# Refining a nanobody against RidA

The target is the bacterial enamine deaminase RidA, and the binder is a 117-residue nanobody. Every structure and binding outcome here comes from prediction, not experiment.

Target sequence: MYLAGQTALDAEGRIVPGDVVAQFERALSNLLTALRAAGGEPAQLATLTIYIVDMDDYRAHAREIGAVWRRLAGTRYPATSAVGVARLWDAEALVELQGTAVLPA

Starting nanobody: EVQLVESGGGLVQPGGSLRLSCVGSGRITRSSSMGWYRQAPGQEPEFLARISRNGGTNYADSVKGRFTISRDLAKSTVYLQMDYLKPEDTAVYYCNAVIGVLGREAWGQGTQVTVSS

Predicted structure:
């Protein structure tokens, strides 16, 4: 199962206010909402790619990002890579999460 | 698998000093933010000190001037030098690493420090 990339969009299609941790939280929540709508659960995430506008800012908040992950997704970790990008589709977006999941047939 | 092993705890008199060590597997001390925490019986866990991947340090106010975090990258080891120890420093001391892009945490099993006459 392929999950579309998620940024920190709210219901009105706007990037939520806040720092990279707040945007990571909302983007992860959006990804998990899509996963659950397809009948999956967080532990079934197999891969994750993280697109990051400001890598130094992200790395400075790694502990807080880890706390968000554990709260929303638990302690099972997908195969993960992170890459720096010049910008994302929305100029206000700081991070985007894209992944795959392996669900029961 | 990430492994962290603390050592150097023990019984010490008030005013004394102790140096804790945390040996990490692989290159964890180079590639991760490393920290020390403690928990006394009946108390909330307390952050003490953290050393970033680039060597910057950060201390809790309760231990500034008495505790020093450092590392030896060649030995994959992080240290906590504790000076002017007081009875209220009695706790189990834990080494912590924050690893990778999802901030995975690894913890040691802890080492007991007891400050008593």

Residues are numbered sequentially along each chain, not by an antibody scheme.

The nanobody sits mainly on its CDR3 loop. Its Val101 packs against target Ile50, Thr80 and Ala82, while its Leu102 nestles among target Phe24, Leu48, Ile50, Trp69, Tyr77, Pro78 and Thr80. Alongside runs a helical stretch of RidA bearing Arg59, Arg63 and Arg70. Binder Glu105 forms a salt bridge with the last, while CDR2 brings arginines near the other two.

Each variant is compared with the parent sequence, the best design so far. Changes always refer to the binder.

## 1. Positions 53 and 98

Arg53→Tyr replaces a CDR2 residue lying against target Arg59, and Val98→Ile enlarges a CDR3 residue touching target Ala62 and Arg63. Predicted affinity rises, and this becomes the parent sequence. Both keep their partners. Tyrosine probably relieves charge repulsion, and isoleucine may fit more snugly.

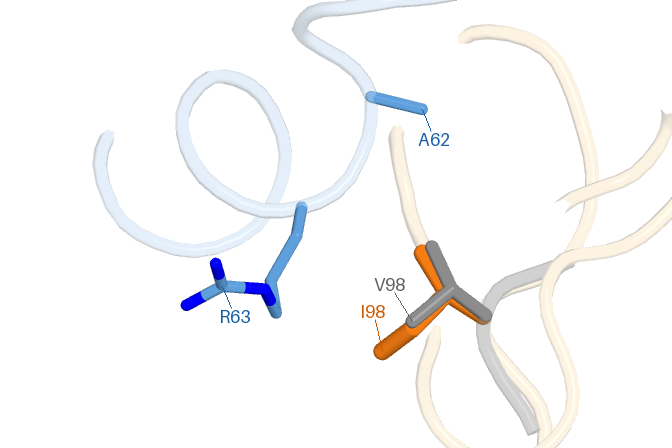
Val98→Ile beside target Ala62 and Arg63, with the old side chain gray, the new one orange and target residues blue. The close-ups each come from a single predicted structure, whose polar contacts are dashed; the text counts only contacts that most of the models share.

## 2. Positions 50, 98 and 104

Arg50→Pro removes a CDR2 charge near target Arg63, Ile98→Ala trims the contact with target Ala62 and Arg63, and Arg104→Gly strips the side chain on target Tyr77. Predicted affinity falls sharply, with no reliable placement of the nanobody. Lost packing and a disturbed backbone are both plausible causes.

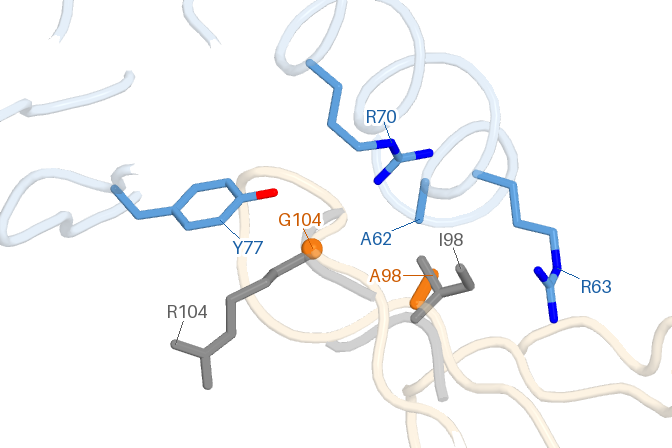
Ile98→Ala and Arg104→Gly with target Ala62, Arg63, Arg70 and Tyr77.

## 3. Positions 53, 102 and 104

Tyr53→Phe drops a hydroxyl near target Arg59, Leu102→Ile reshapes the residue in the target's Trp69 pocket, and Arg104→Leu removes a charge beside target Tyr77. Predicted affinity falls steeply, and the complex cannot be modelled confidently. Isoleucine branches closer to the backbone than leucine, which may spoil the fit.

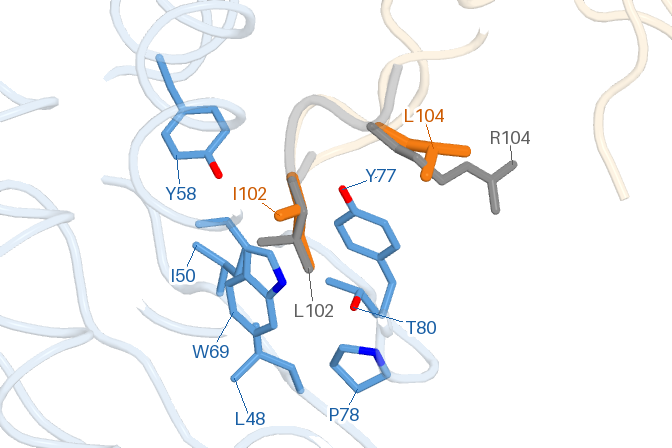
Leu102→Ile and Arg104→Leu near target Leu48, Trp69 and Tyr77.

## 4. Positions 53 and 102

Tyr53→His puts a smaller ring against target Arg59, and Leu102→Ser puts a small polar residue in the pocket. A large fall in predicted affinity follows, again without a dependable pose. Serine would leave the greasy pocket mostly empty.

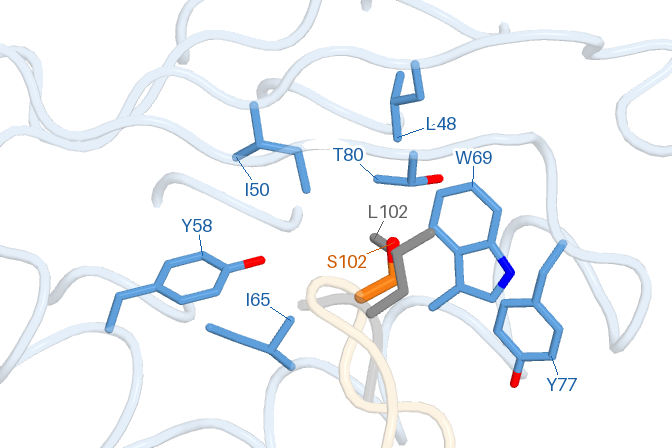
Leu102→Ser among target Leu48, Ile50, Trp69 and Tyr77.

## 5. Positions 53 and 104

Tyr53→Thr removes the ring on target Arg59, while Arg104→Leu alters the contact with target Tyr77. Predicted affinity falls. Leucine still touches Tyr77 and threonine hydrogen-bonds to Arg59, but binder Glu105 stops packing on target Arg70. The new bond may not compensate for the ring's broad surface.

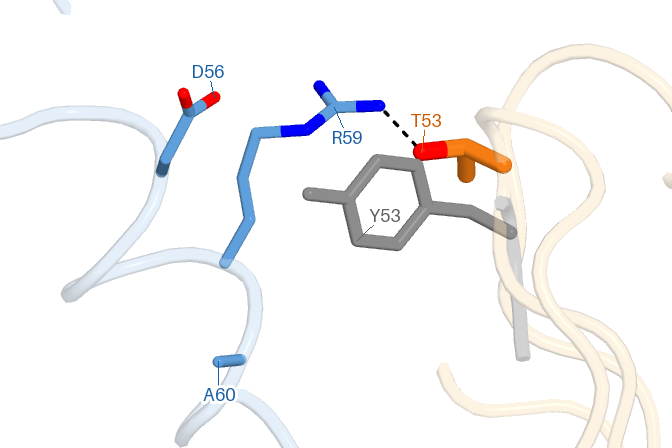
Tyr53→Thr near target Asp56, Arg59 and Ala60.

## 6. Positions 103 and 105

Gly103→Gln adds a side chain where the backbone hydrogen-bonds to target Arg70, and Glu105→Gln neutralizes that arginine's other partner. The variant's predicted affinity falls. Gln103 keeps the bond and reaches target Ala62 and Gly66, but Gln105 disengages, and binder Ile98 loses its packing. Crowding and the missing charge may both contribute.

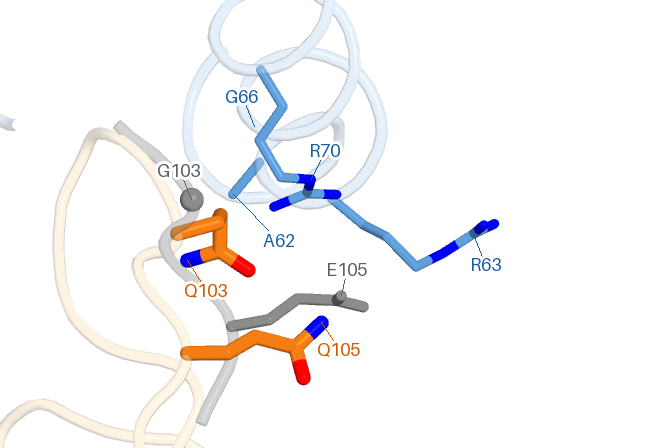
Gly103→Gln and Glu105→Gln with target Ala62, Arg63, Gly66 and Arg70.

## 7. Positions 31 and 32

Ser31→Ile and Ser32→Asn alter CDR1, where the first serine grazes target Arg59 and the second has no lasting contact. Predicted affinity rises, and both changes are kept. Ile31's backbone and Asn32 hydrogen-bond to Arg59, and Asn32 packs on target Ala62, apparently recruiting an underused loop.

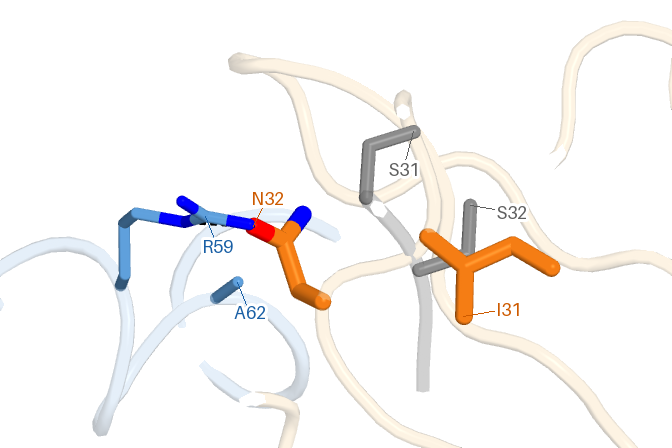
Ser31→Ile and Ser32→Asn beside target Arg59 and Ala62.

## 8. Positions 50, 102 and 103

Arg50→Ile removes the charge near target Arg63, Leu102→Ile alters the pocket residue, and Gly103→Ala adds a methyl where the backbone binds target Arg70. Here predicted affinity falls. Ile50 only brushes Arg63, and Ala103 touches target Ala62 but loses its hydrogen bond. Ile102 reaches just target Trp69 and Tyr77. These losses seem to outweigh new bonds from binder Asn96 and Glu105 to Arg63.

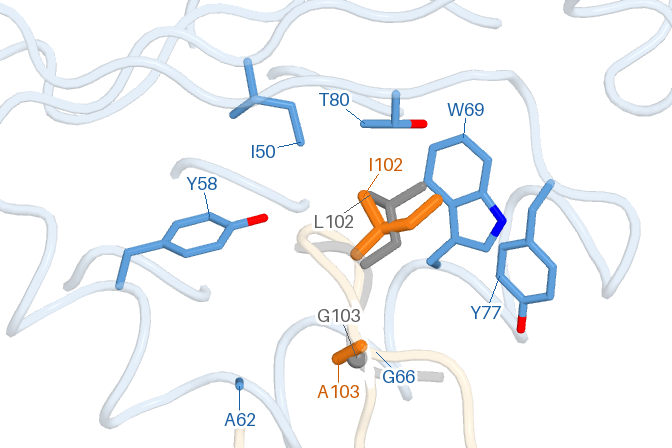
Leu102→Ile and Gly103→Ala near target Ala62, Trp69 and Tyr77.

## 9. Positions 53, 102 and 104

Tyr53→Trp enlarges the ring that lies on target Arg59 and now hydrogen-bonds to target Asp56. Leu102→Val shortens the pocket residue, and Arg104→His alters the neighbor of target Tyr77. Predicted affinity falls. Trp53 packs on both partners without the bond, and His104 retains Tyr77. Valine reaches only target Trp69 and Tyr77, suggesting an underfilled pocket.

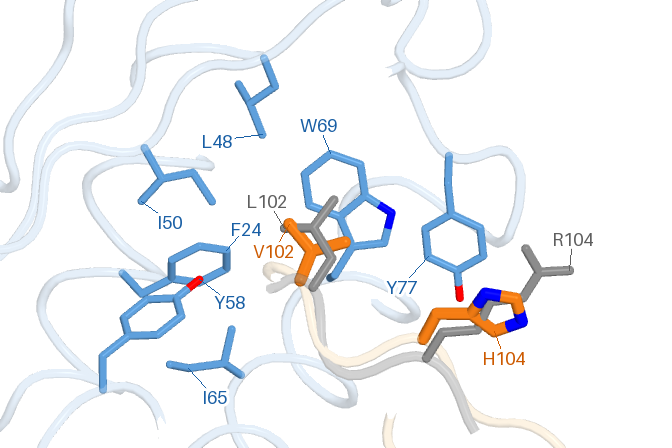
Leu102→Val and Arg104→His with target Phe24, Leu48, Trp69 and Tyr77.

## 10. Positions 58, 101 and 104

Asn58→Arg alters a CDR2 residue with no stable contact. Val101→Pro sits on target Ile50, Thr80 and Ala82, and Arg104→Ile on target Tyr77. Predicted affinity rises, giving a new parent sequence. Arg58 stays unengaged, and Ile104 keeps Tyr77. Pro101 loses Thr80 but preserves a backbone hydrogen bond to target Tyr58, and may usefully stiffen the loop.

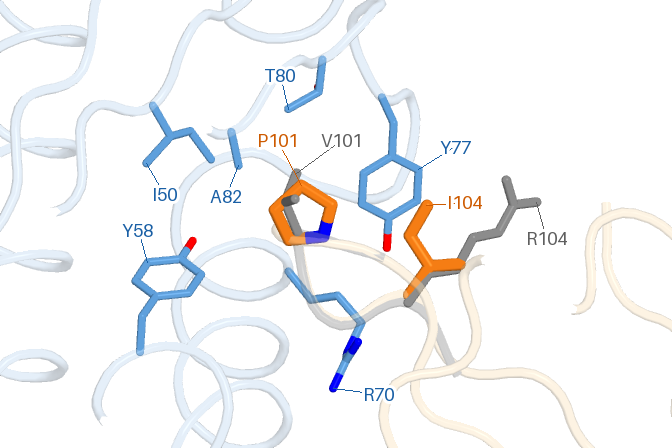
Val101→Pro and Arg104→Ile near target Ile50, Tyr58, Tyr77 and Ala82.

## 11. Positions 30, 102 and 105

Arg30→Ile replaces a CDR1 residue skimming target Thr80, Leu102→Arg brings charge to the pocket, and Glu105→Asp shortens the partner of target Arg70. Predicted affinity falls a long way. Ile30 makes no lasting contact, and Asp105 keeps the salt bridge. Arg102 hydrogen-bonds to target Thr80 and the Pro78 backbone but abandons much of the hydrophobic lining, probably a costly trade.

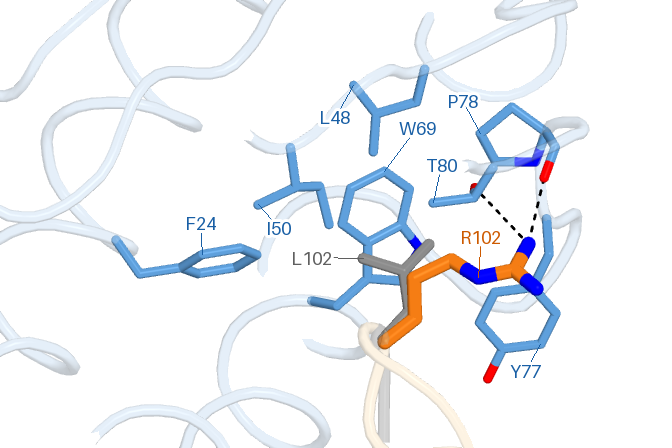
Leu102→Arg with target Trp69, Tyr77, Pro78 and Thr80.

## 12. Positions 31 and 102

Ile31→Leu swaps a residue now only brushing target Arg59, and Leu102→Pro puts a ring at the pocket. Predicted affinity falls heavily, and no convincing pose emerges. Proline likely lacks leucine's reach and may distort the loop.

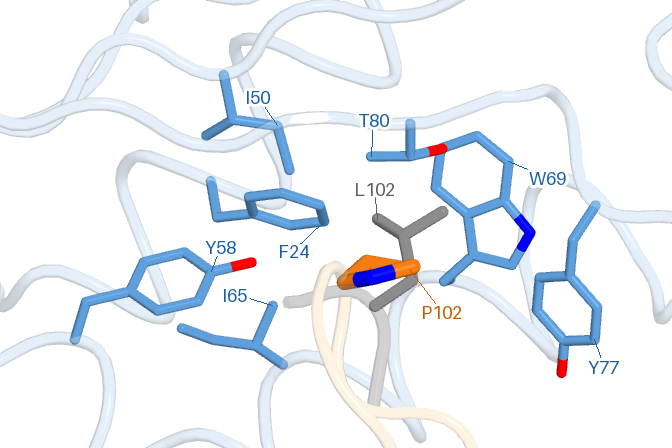
Leu102→Pro near target Phe24, Ile50, Trp69 and Tyr77.

## 13. Positions 31 and 53

Ile31→Pro constrains the backbone near target Arg59, and Tyr53→Val removes the ring contacting target Asp56 and Arg59. The result is a fall in predicted affinity. Pro31 disengages, Val53 hardly reaches Arg59, and binder Asn32 loses its bonds to it. The grip around that arginine appears to unravel.

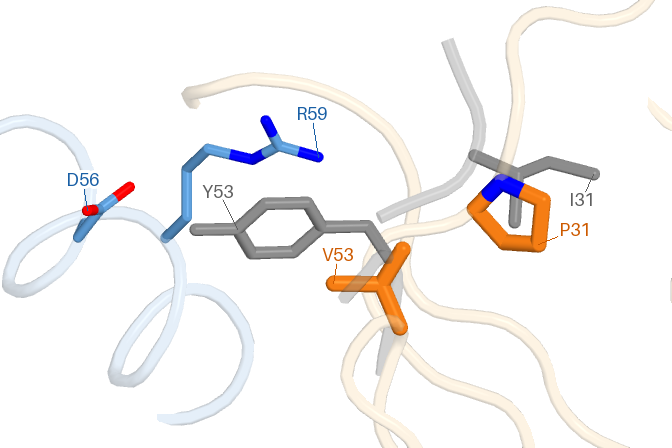
Ile31→Pro and Tyr53→Val beside target Asp56 and Arg59.

## 14. Positions 30, 31 and 102

Arg30→Tyr and Ile31→Gln replace light contacts with target Thr80 and Arg59, respectively, while Leu102→Ser shrinks the pocket residue. Predicted affinity falls sharply, leaving the pose uncertain. Serine is the likeliest cause, echoing variant 4.

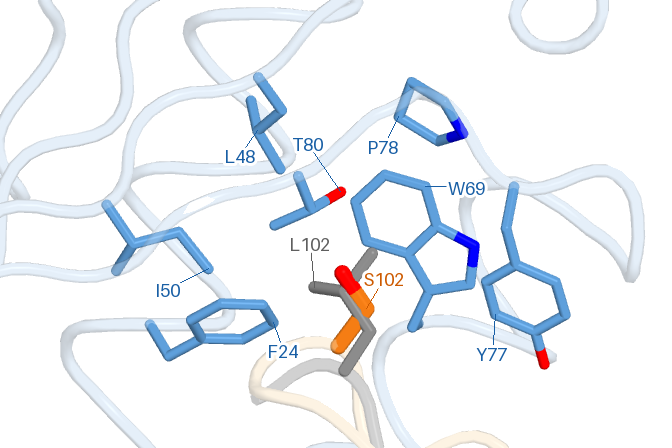
Leu102→Ser among target Phe24, Leu48, Trp69 and Tyr77.

## 15. Positions 32, 50 and 105

Asn32→Tyr replaces a hydrogen-bonding partner of target Arg59, Arg50→Lys keeps the charge near target Arg63, and Glu105→Arg reverses the charge facing target Arg70. Predicted affinity falls steeply. Tyr32 packs on Arg59 and target Ala62 without those bonds, and Arg105 meets a like charge. Together these probably outweigh Lys50's salt bridge to target Glu64 and new hydrogen bonds elsewhere.

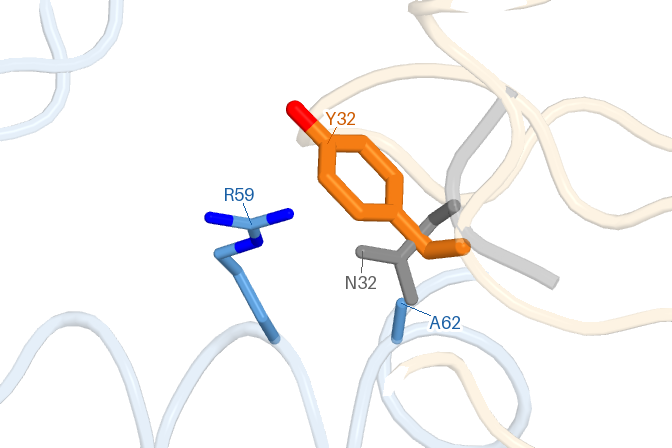
Asn32→Tyr beside target Arg59 and Ala62.

## 16. Positions 53 and 104

Tyr53→His alters the ring contacting target Asp56 and Arg59, and Ile104→Arg restores the original neighbor of target Tyr77. Predicted affinity holds about level, and the parent sequence stays. Both retain their packing, though the Asp56 bond disappears. Histidine seems tolerable, pointing to serine as the problem in variant 4.

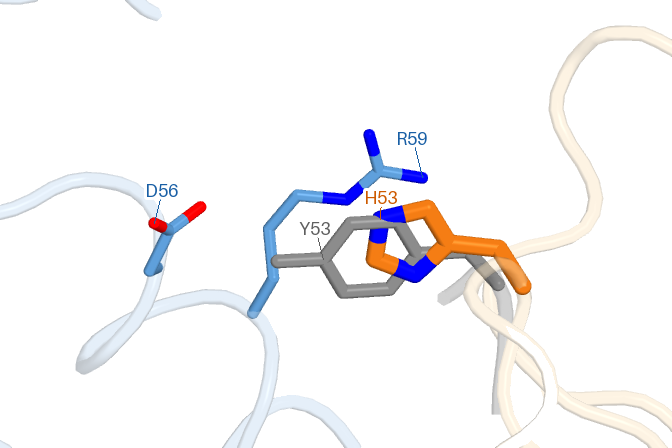
Tyr53→His near target Asp56 and Arg59.

## 17. Positions 34 and 99

Met34→Val in CDR1 and Ile99→Val in CDR3 shrink residues with no stable target contact. Predicted affinity rises, and both are kept. Neither valine engages RidA, though binder Ile31 regains its backbone bond to target Arg59 as Asn32 loses one. The contacts do not explain the gain.

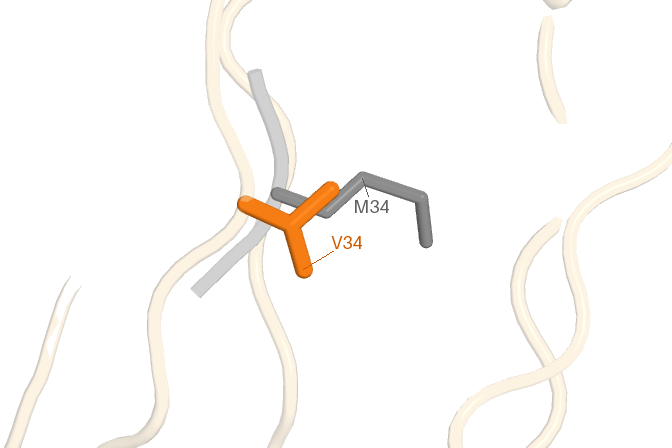
Met34→Val, with no target residue close enough to draw.

## The resulting design

Variant 17 is the best overall, combining the changes from variants 1, 7, 10 and 17. Its predicted affinity is far above the start's, and its interface is modelled with confidence.

Final nanobody: EVQLVESGGGLVQPGGSLRLSCVGSGRITRINSVGWYRQAPGQEPEFLARISYNGGTRYADSVKGRFTISRDLAKSTVYLQMDYLKPEDTAVYYCNAIVGPLGIEAWGQGTQVTVSS

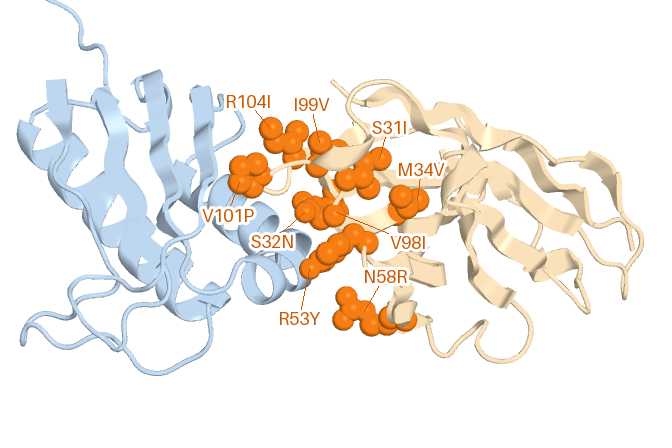
The final complex, with the target pale blue, the binder pale orange and side chains that differ from the start as orange spheres.

## What RidA wants from a binder

The predictions favor leucine at binder position 102, filling the pocket around target Leu48, Trp69 and Tyr77. Every variant replacing it fared worse, though each carried other changes. Nearby, they favor proline at 101, hydrophobic packing at 98, and a side chain at 104 that rests on Tyr77, whether isoleucine or arginine.

Along the target's helical face, they favor a ring at binder position 53 and hydrogen-bonding asparagine at 32 for target Arg59, with glycine at 103 and an acidic residue at 105 for target Arg70. They disfavor small side chains at 53, added bulk at 103, positive charge at 105, and above all trading the pocket's hydrophobic packing for polar contacts.